Researcher: A loop tyrosine stands out at this site on methyltransferase type 12 from Paracoccaceae, because our nanobody meets it with both packing and a hydrogen bond.

The target sequence is: MREFGLFLGQMIRKPAQVSALAPSSRHLARALAEPIGPQTGLVAEFGPGTGTITRAILDRGLPPENLTLFELNPVFARRLHSRFPGVRVENRPAQDIGTAGLSGLDAVISGLPLLSMNEQLQHAILSAAFQALKPGGIFVQFTYGPRPPLAHGLQHELGLEVRRGPQVLLNMPPARVYHYHRISAQAPRAA

The starting nanobody is: QVQLVESGGGMVQPGGSLRLSCAASGFTISSYFMSWVRRAPGKGPEWVSTIINKGGYEDYADSVKGRFTISRDNAKNTLYLQMNSLKPEDTALYYCAKISPGLNLPLDYWGQGTQVTVSS

Structure prediction before any mutation:
């Protein structure tokens, strides 16, 4: 309801541009949720906003009790709580995932605009996410840019490798999904 | 108040060049990724190009790659599109747009557009 009203407001001001863009976020959300299924364990979502990614995750068959949302905006957090029964909603920064008691996650799905954040904040978010993830867990991120969203130095410092996920050409602008995970190793990465 | 004003369009023969400008006011473009989008007669919007907030990384639709160059001058708060080797299929109304952070409504402000017409 609120989301539809906001969309109509944009259409009144610039209807041609807004009407052409509204459906593209569903395709990106589905691409971000692609690794999730009914057998997936615990999942966290960073920056869900209005819940488009949240819906895509649940549509993959994840039990709602396995999903925790981290949303900094209290208005969005209240709406998410009411819209998604059974899903845990934390009105906290994403980097607080460990202090919220989450560990052993299969996946973290991020709707955060990481490239708009300074490197210190990116480091804090990714460090906390990977401490909460299982050793084989994945961190899923998108960008509207032409390359993986983490700077190569930060990716190296955190001991991560990146695989390309889907490219979403129907999104406007086009978006690219990336999967980050710890580099497989016989010995601990910290030195 | 936020405004984006495109200019530099016009009529040109196939093979010609045009440089589009987009003057921004009410916000600082250096904080945002910026895009060009075009709309041909009778068609929906088509993404053309994106540039990151600092420049140095640019992306293009396959149909314009090698012919168009996006750039920004953050000191002048202005976005540009250099269009070379123009073809009749490049005929469209060209808009610049601000990319908002996050997933929802990523192109949340557009200009009025500038018309480019390529015909012999």
């Amino acid at each position: 309801m609120r989301e539809f009203g906001l969309f109509l407001g944009q259409m009144i001001r610039k209807p041609a541009q807004v009407s052409a863009l509204a459906p593209s976020s569903r395709h990106l959300a589905r691409a971000l949720a692609e690794p999730i299924g009914p057998q997936t364990g615990l999942v966290a979502e960073f920056g869900p906003g209005t819940g488009t990614i949240t819906r895509a995750i649940l549509d993959r068959g994840l039990p709602p009790e396995n999903l925790t949302l981290f949303e900094l905006n209290p208005v969005f957090a209240r709406r998410l709580h009411s819209r998604f029964p059974g899903v845990r909603v934390e009105n906290r920064p994403a980097q607080d995932i460990g202090t919220a008691g989450l560990s052993g996650l299969d996946a973290v799905i991020s709707g955060l605009p990481l490239l708009s954040m300074n490197e210190q904040l990116q480091h804090a978010i990714l460090s906390a996410a990977f401490q909460a993830l299982k050793p084989g867990g994945i961190f899923v991120q998108f960008t509207y840019g032409p390359r993986p969203p983490l700077a190569h130095g930060l990716q190296h410092e955190l001991g991560l490798e990146v695989r390309r996920g889907p490219q979403v050409l129907l999104n406007m602008p086009p978006a690219r999904v990336y999967h980050y995970h710890r580099i497989s190793a016989q010995a601990p990465r910290a030195a | 108040q936020v405004q984006l004003v495109e200019s530099g369009g016009g009529m040109v023969q196939p093979g010609g060049s045009l440089r589009l400008s987009c003057a921004a006011s009410g916000f600082t473009i250096s904080s945002y990724f910026m895009s060009w989008v075009r709309r041909a007669p009778g068609k929906g919007p088509e993404w053309v190009s994106t540039i990151i907030n600092k420049g140095g990384y640019e992306d293009y639709a396959d149909s314009v790659k090698g012919r168009f160059t996006i750039s920004r001058d953050n000191a002048k708060n202005t976005l540009y599109l250099q269009m070379n080797s123009l073809k009749p299929e490049d005929t469209a109304l060209y808009y610049c747009a601000k990319i908002s952070p996050g997933l929802n409504l990523p192109l949340d402000y557009w200009g009025q557009g500038t018309q480019v017409t390529v015909s012999s």

Modeller: That tyrosine is the target's Y144. Every structure and binding effect here is computed, not measured. Numbering runs sequentially along each chain, with no antibody scheme. In the binder's CDR3, I99 and P106 rest against target Y144 and P173, while the backbone of G102 hydrogen-bonds to Y144. The binder's framework W47 covers target M172, P173 and P174.

Researcher: Binder L103, in CDR3, nestles among target S25, L28, T52 and I53. Could you help me understand how L103T affects recognition?

Modeller: Predicted recognition suffers. The variant cannot be placed reliably, so its contacts are unknown. Threonine is shorter and more polar, and probably suits the greasy side chains of L28 and I53 less well.

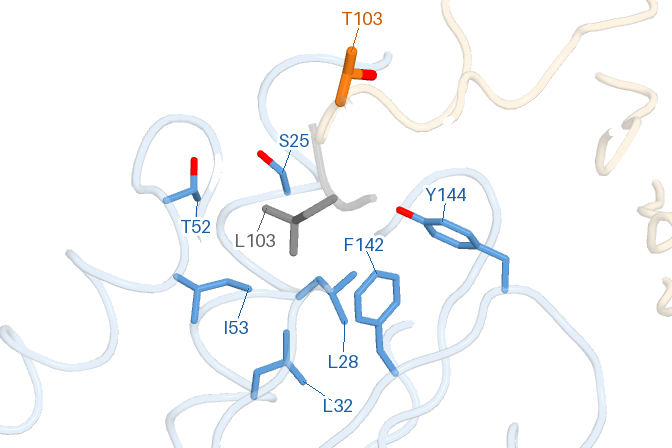
L103T laid onto the earlier pose, with the old side chain gray, the new one orange and target residues, including S25, L28, T52 and I53, blue. These views use one predicted model apiece and draw its polar contacts as dashes; the description keeps to bonds found in a majority of the models.

Researcher: Binder P106 lies against target Y144 and P173. Suppose P106I were introduced. What would happen to binding?

Modeller: It is predicted to weaken, and no dependable pose emerges. Isoleucine is still hydrophobic, so the loss may lie in proline's compact shape or its restraint on the CDR3 backbone.

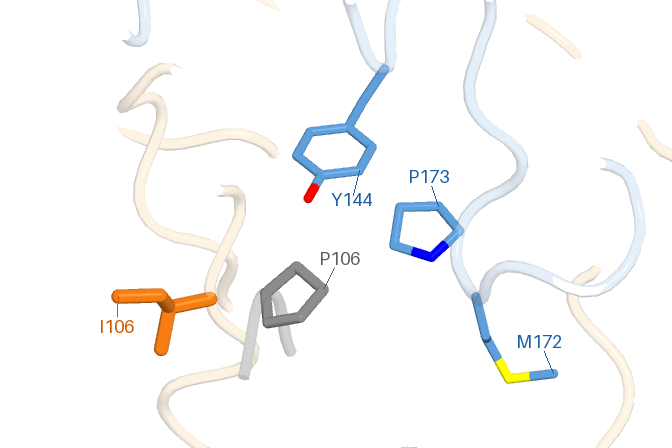
P106I laid onto the earlier pose, beside target Y144, M172 and P173.

Researcher: Binder N104, in CDR3, hydrogen-bonds to target T50 and T52. Briefly: N104G and binding?

Modeller: Impairs it, by prediction, leaving the binding geometry uncertain. Glycine has no side chain to make those bonds and may also loosen the loop.

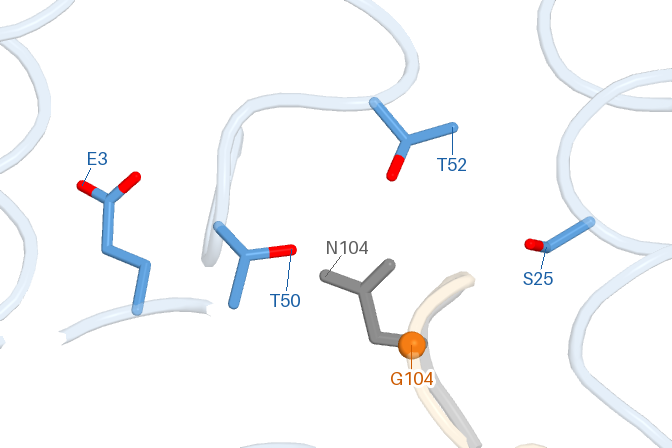
N104G with target E3, S25, T50 and T52.

Researcher: Binder D59, in CDR2, touches target P146 and forms a salt bridge with R176. Binder L107, in CDR3, leans on target M172 and P173. How does D59Q+L107G alter the interaction?

Modeller: The computed interaction is diminished, with no trustworthy arrangement to inspect. Glutamine removes the charge facing R176, and glycine removes a hydrophobic side chain. Either or both could be responsible.

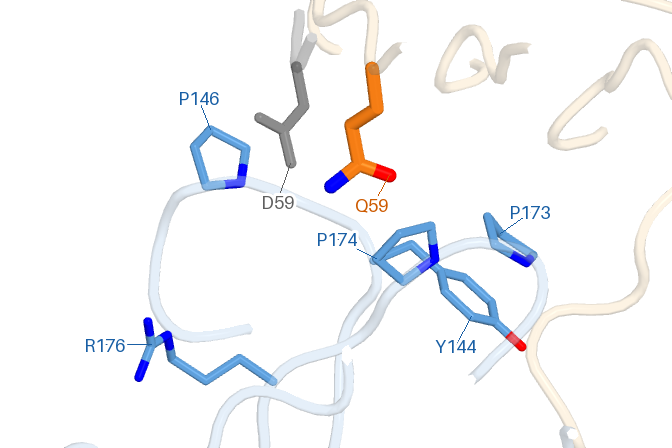
D59Q with target Y144, P146, P173, P174 and R176.

Researcher: Binder P101, in CDR3, meets target P113. Tell me plainly whether P101F helps or harms.

Modeller: Harms, the prediction says. Where the binder would sit is unclear. Phenylalanine may be too bulky here, or the loop may need proline to position the neighbouring G102.

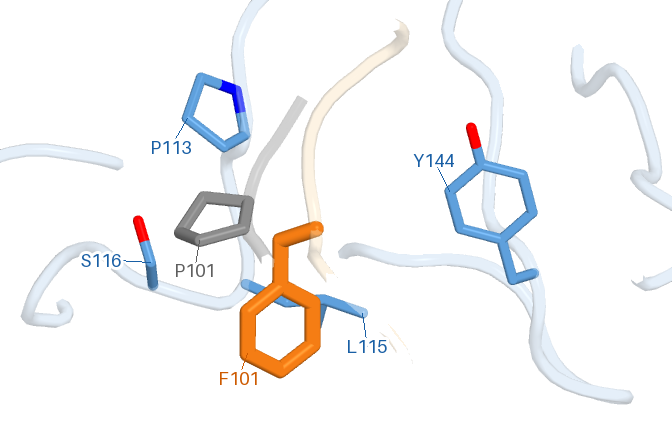
P101F with target P113, L115, S116 and Y144.

Researcher: Back to binder L103, among target S25, L28, T52 and I53. How would you rate L103P?

Modeller: Most likely neutral for predicted binding, so the start remains the working design. Proline keeps target L28 and I53, and trades S25 and T52 for G111 and F142. Given the threonine result, this patch seems to accept different shapes of modest, nonpolar side chain.

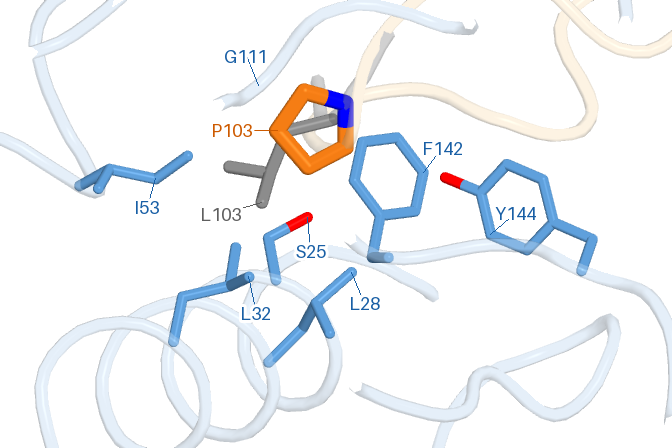
L103P with target residues including L28, I53, G111 and F142.

Researcher: Binder L107 rests on target M172 and P173. What does L107H do to recognition?

Modeller: Recognition is expected to suffer, and the modelling settles on no clear pose. Methionine and proline offer a largely nonpolar surface, probably a poor partner for histidine's polar ring.

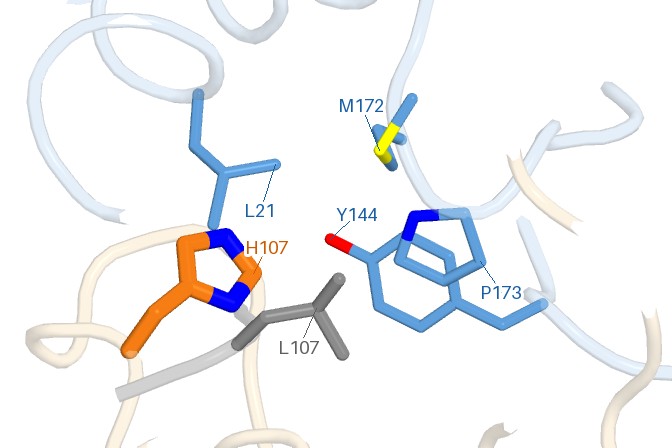
L107H laid onto the earlier pose, beside target L21, Y144, M172 and P173.

Researcher: Binder S35, in CDR1, only grazes target P173, while binder P106 sits against Y144 and P173. Suppose S35Y+P106T were introduced?

Modeller: Modelled binding weakens, and the new contacts cannot be read reliably. Tyrosine might crowd the interface, and threonine gives up proline's ring, but their effects are not separated. The working design is still the start.

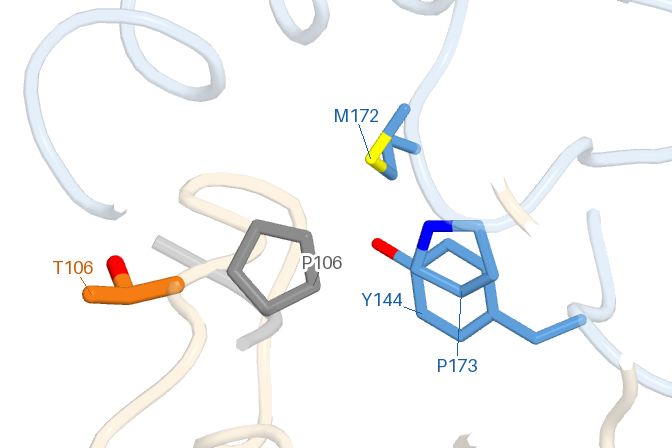
P106T laid onto the earlier pose, beside target Y144, M172 and P173.

Researcher: Binder N104 hydrogen-bonds to target T50 and T52, while its CDR3 neighbour L105 has no lasting contact with the target. Briefly: N104E+L105N and binding?

Modeller: Improves it greatly in the prediction, and both edits enter the working design. The binder repositions, with E104 hydrogen-bonding to target S25 and T52, while N105 finds no consistent partner. Glutamate's longer reach may suit those hydroxyl groups, and asparagine may be more comfortable than leucine if it faces water. Neither edit can take the credit alone.

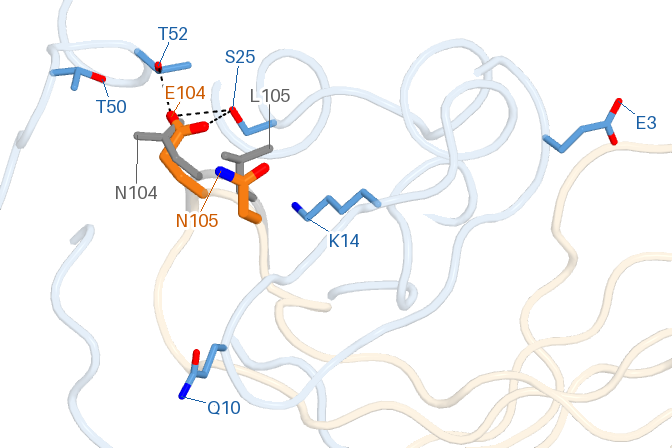
N104E+L105N with target residues including K14, S25, T50 and T52.

Researcher: Binder Y57, in CDR2, lies along target P146 and R147. State how Y57D alters the interaction.

Modeller: The predicted interaction is enhanced, and Y57D is carried forward. The pose adjusts, and D57 forms a salt bridge with target R147. Pairing with the arginine's positive charge appears more useful than laying a ring against it.

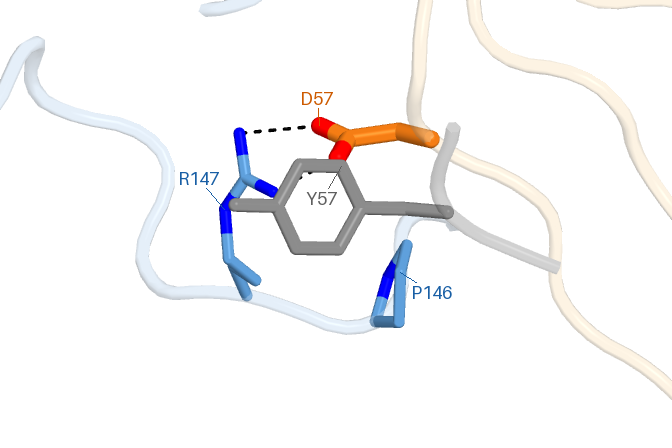
Y57D with target P146 and R147.

Researcher: Binder D57 now pairs with target R147. Plainly, does D57W help or harm?

Modeller: It harms computed binding, so aspartate stays. Tryptophan settles against target G145 and P146 in an altered pose, without that salt bridge. The binder also loses D59's bridge to R176 and a hydrogen bond from L103's backbone to Y144. Both aromatics trail aspartate, which suggests that charge matters more than bulk here.

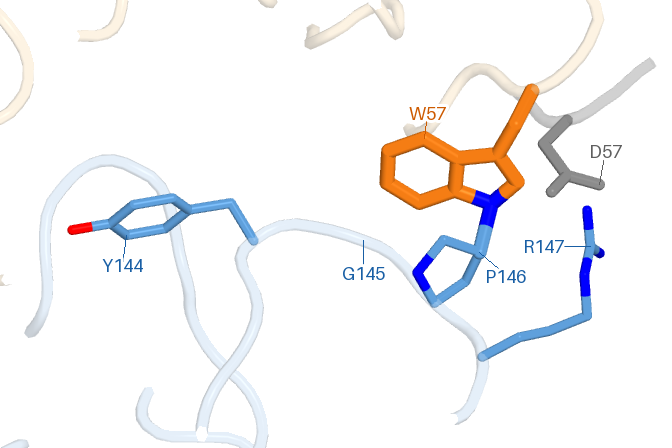
D57W with target Y144, G145, P146 and R147.

Researcher: Binder I29, in CDR1, makes no sustained contact with the target. Rate I29F.

Modeller: Beneficial, by prediction, and it joins the working design. F29 has no regular target contact either, but the pose changes. Binder N53 gains a hydrogen bond to the backbone of target L115, while binder P101 and L103 lose touch with S116 and F142, respectively. The ring may reshape the binder's own loops, though the contacts do not establish a cause.

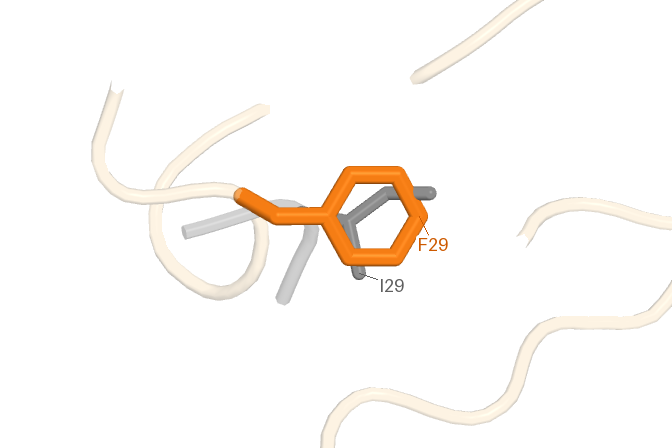
I29F with the old binder laid onto the new pose and no target residue close enough to draw.

Researcher: Binder P106 touches target Y144 and P173, and binder L107 now reaches L21 as well as M172 and P173. How does P106V+L107V affect recognition?

Modeller: Modelled recognition suffers, so neither edit is kept. V106 retains proline's partners, but V107 only brushes target V18, M172 and P173. As the binder moves, its V37 meets M172 and its L103 meets F142, but N53's bond to L115 disappears. Shorter reach at 107 and lost rigidity at 106 could both contribute.

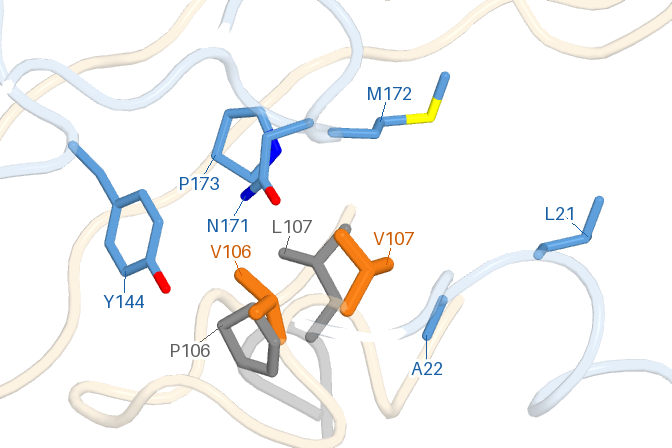
P106V+L107V with target residues including L21, Y144, M172 and P173.

Researcher: Binder F33, in CDR1, presses against target L115 and Y144. What would happen with F33W?

Modeller: Binding is predicted to weaken sharply, so phenylalanine stays. Tryptophan spreads over target L115 and the stretch from T143 to R147, and binder I52 and P101 gain packing too. But the displaced binder loses the hydrogen bonds from N53 to L115 and from E104 to T52, along with L103's contact with A29. The larger ring probably makes room for itself at the expense of better interactions.

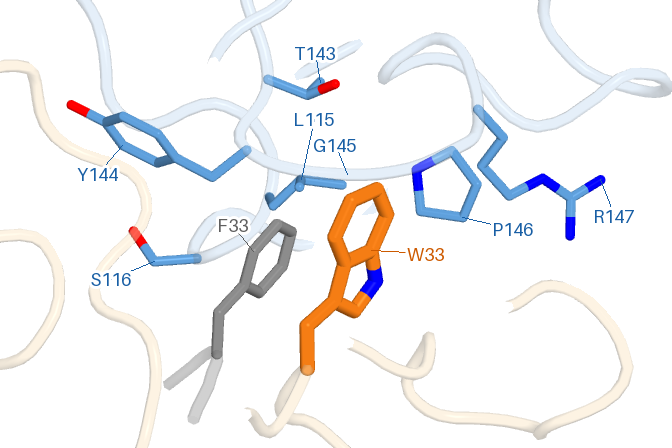
F33W with target L115, S116 and T143 through R147.

Researcher: Binder L103 now sits among target S25, L28, A29, T52 and I53. How does L103W alter the interaction?

Modeller: The computed interaction is diminished, so leucine stays. Tryptophan keeps S25, T52 and I53, reaches G111 and F142, and makes a backbone hydrogen bond to Y144. It leaves L28 and A29, however, and the changed pose lacks binder N53's bond to L115. It seems too large to fit without disturbing the rest.

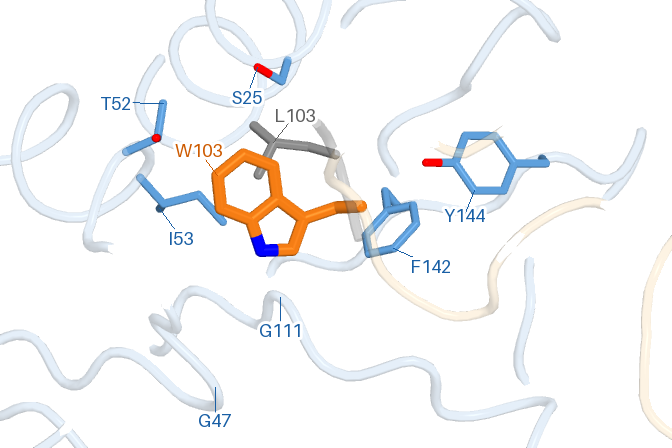
L103W with target residues including S25, T52, I53, G111, F142 and Y144.

Researcher: Which variant ranks highest overall?

Modeller: The one carrying I29F+Y57D+N104E+L105N. Its predicted binding is far better than the start's, and its interface is modelled with confidence.

Its sequence is: QVQLVESGGGMVQPGGSLRLSCAASGFTFSSYFMSWVRRAPGKGPEWVSTIINKGGDEDYADSVKGRFTISRDNAKNTLYLQMNSLKPEDTALYYCAKISPGLENPLDYWGQGTQVTVSS

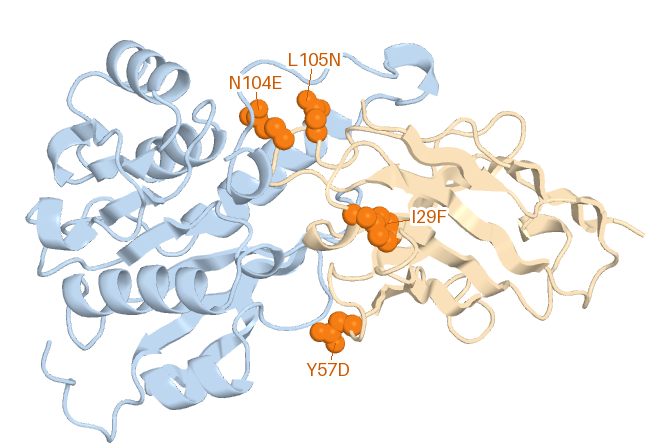
The whole final complex, with the target pale blue, the binder pale orange and the side chains that differ from the start as orange spheres.

Researcher: What does this target want from a binder?

Modeller: The predictions favor a closely fitted nonpolar core. Binder I99 and P106 lie on target Y144 and P173, W47 and L107 on M172 and P173, and F33 on L115 and Y144. They favor keeping proline at 101 and 106 and leucine at 107, with a modest nonpolar side chain at 103, such as leucine or proline, against target L28 and I53.

Around that core, they favor acidic binder residues at 57 and probably 59, facing target R147 and R176, and a side chain at 104 that can hydrogen-bond to T52. Glutamate does best there, though only seen together with N105. Binder G102 and N53 add hydrogen bonds to Y144 and L115, and phenylalanine is preferred at 29 despite making no lasting target contact.

They disfavor glycine at 104, polar replacements for L103 or L107, and larger aromatics at 33, 101 or 103, as well as an aromatic in place of D57. A side chain that touches more of the target can still lower predicted binding when the rest of the interface has to move.